# A methionine-rich loop on cytochrome b5

A methionine stands in a loop of cytochrome b5, flanked by histidine and glycine, with another methionine two places along. Its flexible, oily side chain is the most distinctive feature of the site covered by the 70-residue helical minibinder examined here.

The target sequence is: MAKKVSQQELASNDGKNGKPAWFAYKGKVYDVTDSSFWMDGQHMGMHDAGKDLTEELDMAPHSSENFDRDNIKLVGDLE

The starting binder is: SAYFSERLIQRMGNIDPRLFGILLAELNDEDFPPEDVEKVRRYKALFRAGRISDEQMRELFMIVYAISPV

That methionine is the target's M44, and its partner is M46. Each design below makes one change to the reference, meaning the best binder so far. All structures and binding effects are model predictions, and experiments might tell a different story.

## Helices 1 and 4 around M44 and M46

The first design makes the change L8M in binder helix 1, where leucine rests on the target's M46. Computed binding is essentially unchanged, so the starting binder remains the reference. Methionine also rests on M46, while the binder's R7 loses its hold on that residue and the binder's M62 reaches the target's P61. Either hydrophobic side chain seems adequate here.

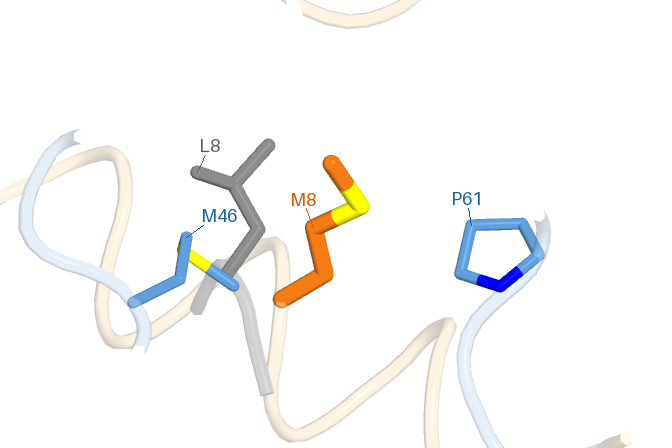
L8M is shown near the target's M46 and P61, with the old side chain in gray, the new one in orange and target residues in blue. In every panel, a dashed line is a polar contact in that particular model; the discussion ignores those that don't recur across predictions.

In helix 4, Y65R replaces a tyrosine that lies against the target's H43, M44, M46, H47, A60, P61 and H62 and hydrogen-bonds to H47. Computed binding goes down sharply, and the change is dropped. No reliable bound structure emerges, but a flexible, charged chain is probably a poor substitute for a flat ring among methionines and histidines.

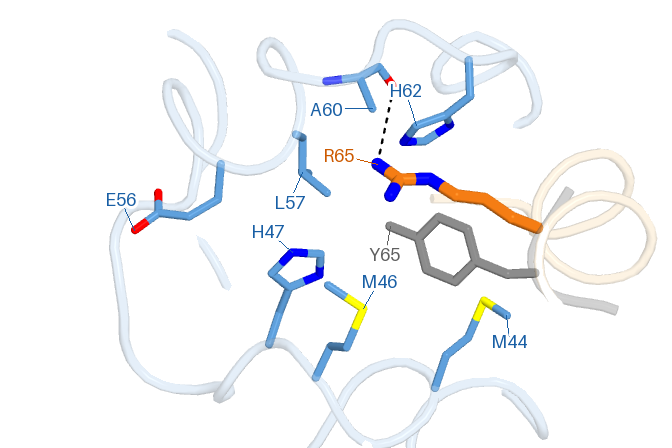
Y65R is shown with target residues including M44, M46, H47 and H62.

Back in helix 1, R11 forms a salt bridge with the target's D48, hydrogen-bonds to the G45 backbone and touches M46. The change R11Q is computed to be unfavorable, and arginine stays. The new complex is too uncertain to inspect. Glutamine can donate hydrogen bonds, but it presumably lacks the charge and reach that suit D48.

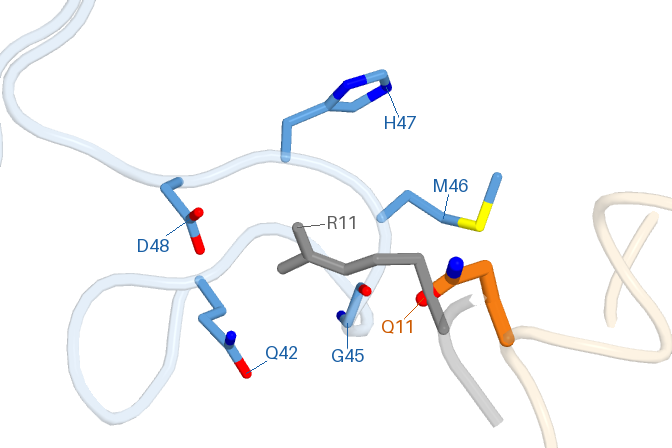
R11Q is shown beside the target's G45, M46 and D48.

F61L alters a helix 4 phenylalanine that covers the target's M44 and M46. Computed binding goes down, leaving the reference as it is. The binder's placement is again uncertain. Methionine packs well against aromatic faces, so the smaller leucine may cover the pair less completely.

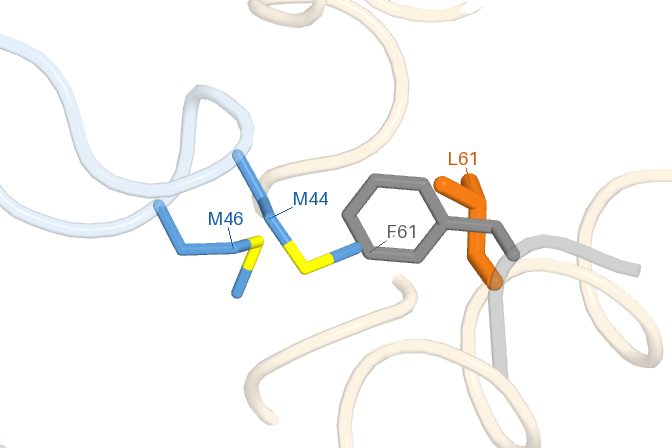
F61L is shown with the target's M44 and M46.

R11N returns to the arginine that links the target's G45, M46 and D48. This change is computed to be unfavorable and is set aside, with no dependable structure to examine. Asparagine is neutral like glutamine and shorter still, so the missing salt bridge is a plausible cause of both results.

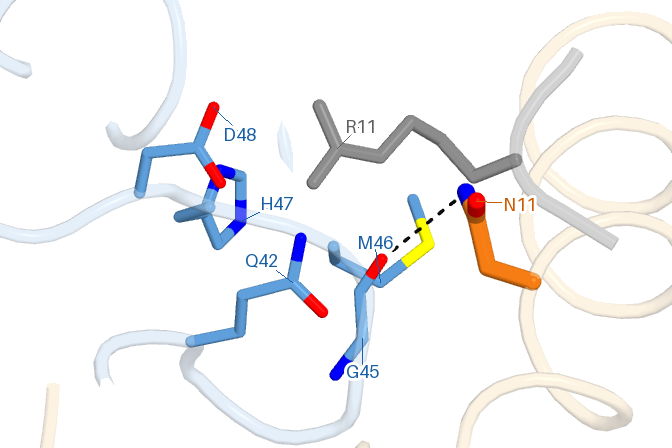
R11N is shown near the target's G45, M46 and D48.

## Helix 2 and the loop before it

The binder's E26 hydrogen-bonds to the target's S36, and E26K reverses its charge. Computed binding goes up, and this design becomes the reference. The lysine only grazes S36, so direct contacts do not explain the gain. Positive charge may simply be better suited to a site bearing acidic residues such as D40 and D48.

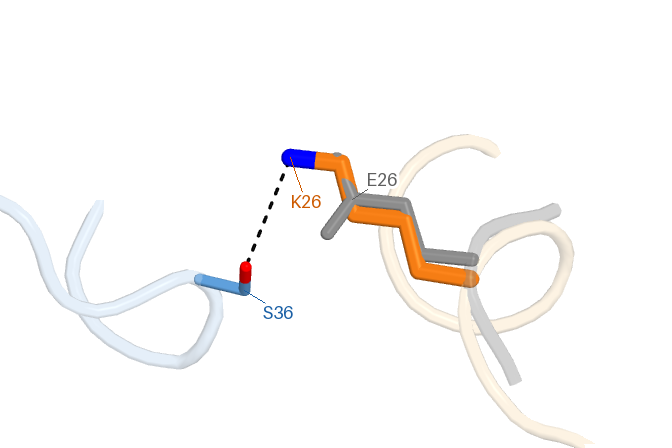
E26K is shown next to the target's S36.

Nearby, L19K replaces a leucine that leans on the target's M39 and D40. The change is computed to be favorable and joins E26K in the reference. Lysine keeps the M39 contact and adds a salt bridge to D40. It likely suits this mixed surface because its hydrocarbon stem can lie along methionine while its charged tip meets aspartate. Contacts also shift elsewhere, with the binder's L27 and I67 now reaching the target's F37.

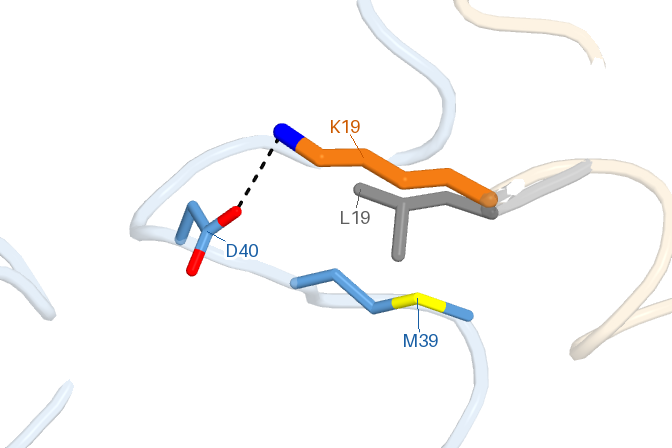
L19K is shown with the target's M39 and D40.

In the loop before helix 2, the binder's I15 makes only glancing contact with the target's M44. With I15Y, computed binding goes up, so the reference now carries E26K, L19K and I15Y. The tyrosine settles against M44 and G45, although the binder's Y3 leaves the target's M59. Glycine has no side chain to shield its backbone, which probably offers the ring a flat surface beyond isoleucine's reach.

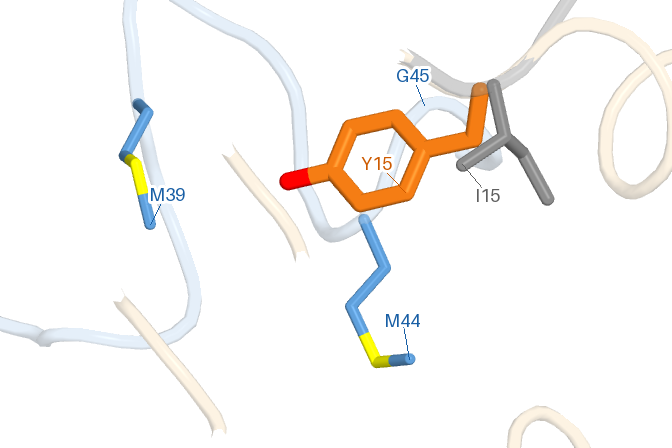
I15Y is shown near the target's M39, M44 and G45.

## Helix 4, the tail and the surface around F37

V64Y enlarges a helix 4 valine that sits on the target's M44. The change is computed to be strongly unfavorable, and valine is retained. The tyrosine hardly meets M44, and the binder's F20, L23 and L27 lose contact with the target's M44, S36 and F37, respectively. Some helix 1 contacts return, but the ring appears too bulky for this spot and may push its neighbors out of position.

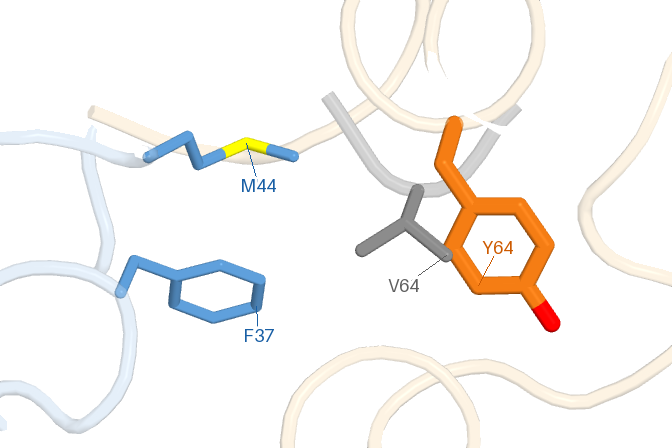
V64Y is shown with the target's F37 and M44.

In the binder's tail, P69A replaces a proline that touches the target's N66. Computed binding holds about level, and the reference keeps its proline. Alanine still touches N66 and adds packing and a backbone hydrogen bond with the target's D70. Meanwhile, the binder's V70 loses its backbone bond to W38 and its contact with the target's F67. The gains and losses may roughly cancel.

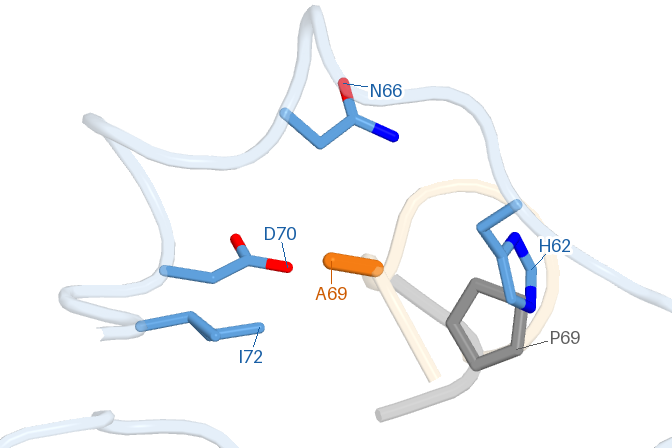
P69A is shown near the target's N66 and D70, with the old binder laid onto the new pose.

P69Q puts glutamine in place of the same proline beside the target's N66. Computed binding goes down, and the change is not kept. Glutamine lies against the target's H62 and makes a backbone hydrogen bond with N66, while the binder's V70 lets go of W38 and L57. Since alanine is tolerated, losing proline is unlikely to be the whole explanation. The longer polar chain may draw the tail into a poorer arrangement.

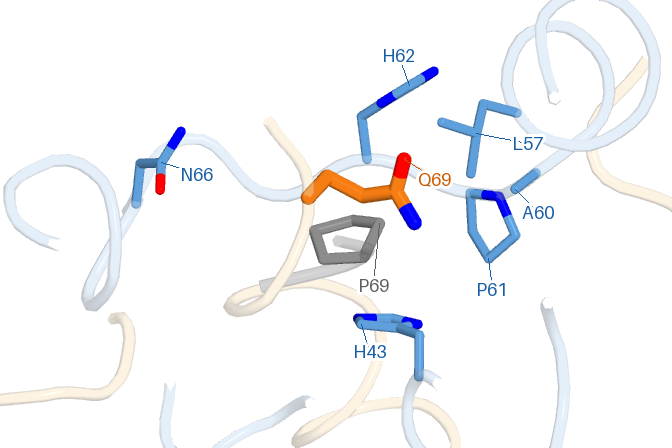
P69Q is shown with target residues including L57, H62 and N66.

Just past helix 2, the binder's L27 rests on the target's F37. The change L27W is computed to be unfavorable, so leucine stays. Tryptophan still meets F37, but the binder's I67 no longer does, and its F20 comes away from M44. The large ring may crowd out neighboring packing.

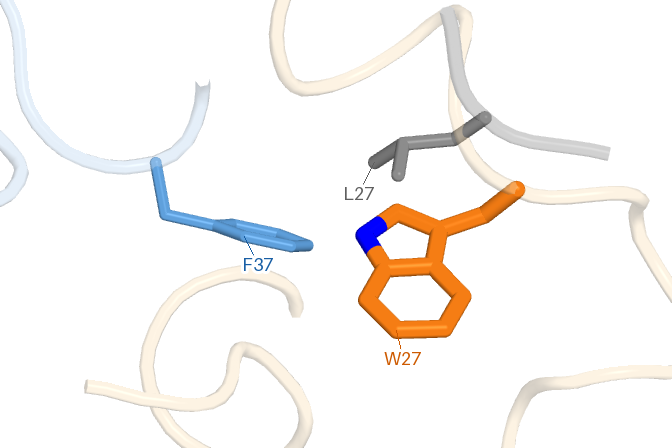
L27W is shown against the target's F37.

## Around the H43 to D48 loop

Y65Q changes the binder tyrosine that, in the current reference, lies on the target's H43, M44 and M46 and hydrogen-bonds to H47. Computed binding goes down steeply, and the design is discarded without a trustworthy bound structure. Glutamine and arginine can both form hydrogen bonds, so their shared result suggests that the aromatic ring matters.

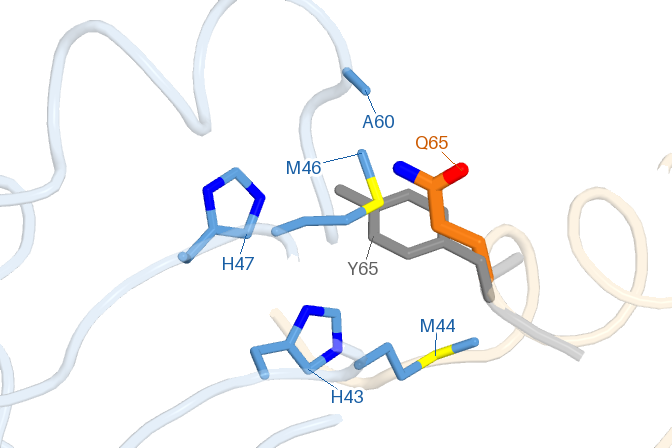
Y65Q is shown among the target's H43, M44, M46 and H47.

R11E reverses the charge of the binder arginine that contacts the target's G45 and pairs with D48. This is computed to be highly unfavorable, and the reference stands. Glutamate touches M46 but has neither the G45 hydrogen bond nor the salt bridge. Repulsion from D48 would explain why an acid costs more than the neutral amides did, though those were tested in an earlier reference.

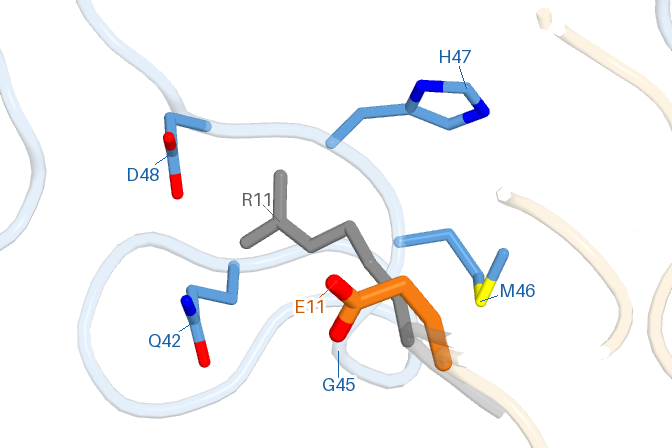
R11E is shown beside the target's G45, M46 and D48.

L23S shortens a helix 2 leucine that spans the target's S36, F37 and M44. Computed binding goes down by a wide margin, and leucine is kept. Serine only brushes M39 and M44, and the binder's I67 loses the target's F37. A small polar side chain probably leaves a gap between F37 and M44.

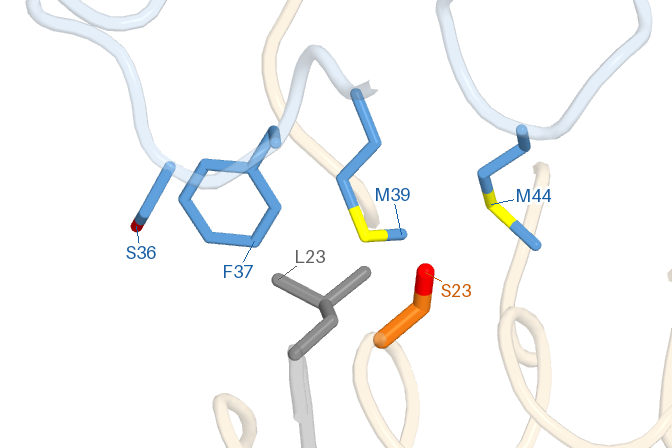
L23S is shown with the target's S36, F37, M39 and M44.

## The binder's C-terminal end

V70G removes the side chain of the binder's terminal valine, which nestles against the target's F23, L57 and F67 while its backbone hydrogen-bonds to W38. The change is computed to be very unfavorable and is not adopted. The bound arrangement cannot be placed with confidence. Glycine would leave that hydrophobic patch uncovered and loosen the tail, and either effect could contribute.

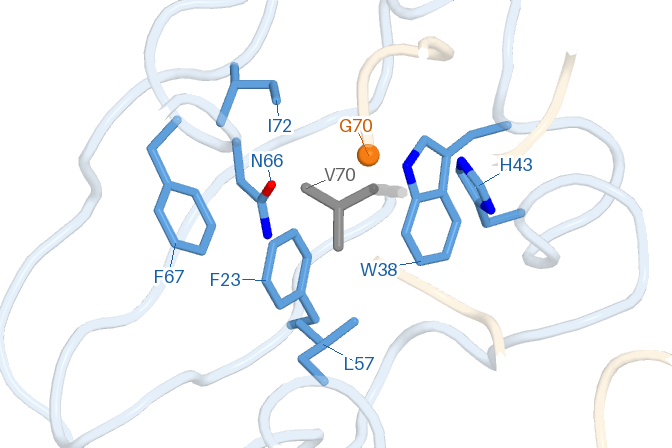
V70G is shown near the target's F23, W38, L57 and F67, with the variant laid onto the earlier design's pose.

I67L swaps the helix 4 isoleucine on the target's F37 for its isomer. Computed binding barely moves, so the reference is unchanged. Leucine gives up the F37 contact and makes a backbone hydrogen bond with the target's F67. The binder's L27 and D31 also reach F67 as its V70 leaves it, suggesting an exchange of similarly useful contacts.

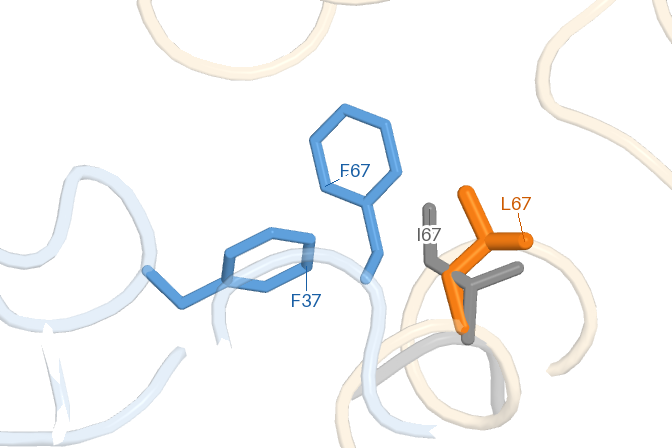
I67L is shown with the target's F37 and F67.

## What the target wants from a binder

The best design overall carries I15Y, L19K and E26K. Its computed binding is far above that of the starting binder, and its interface is predicted with confidence.

Its sequence is: SAYFSERLIQRMGNYDPRKFGILLAKLNDEDFPPEDVEKVRRYKALFRAGRISDEQMRELFMIVYAISPV

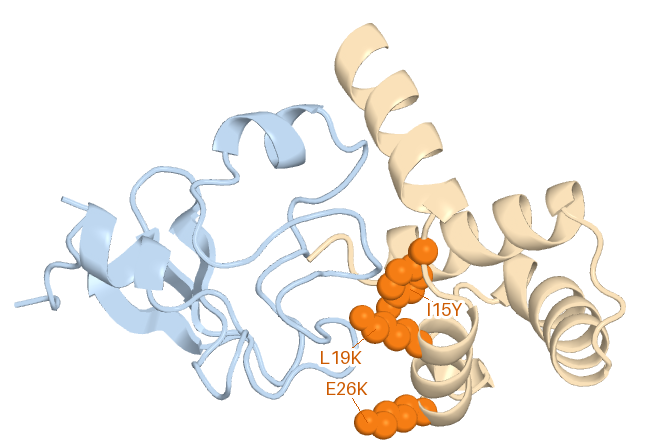
The whole final complex is shown with the target in pale blue, the binder in pale orange and the side chains that differ from the start as orange spheres.

The predictions favor a close hydrophobic fit around the target's M44 and M46. On the binder, this means aromatic rings at 15, 61 and 65, a compact side chain such as valine at 64, and leucine at 23 spanning the target's F37 and M44. Binder position 70 favors a hydrophobic side chain against the target's F23, L57 and F67.

Around that center, the predictions favor positive charge: arginine at binder position 11 for the target's D48, lysine at 19 for D40, and lysine at 26 for less certain reasons. The binder tolerates methionine at 8, leucine at 67 and alanine at 69 with little computed effect.

The changes to avoid, by these predictions, are a neutral amide or especially an acid at 11, large rings at 27 or 64, glutamine at 69, and any loss of the nonpolar surface supplied by the binder's L23, F61, Y65 and V70.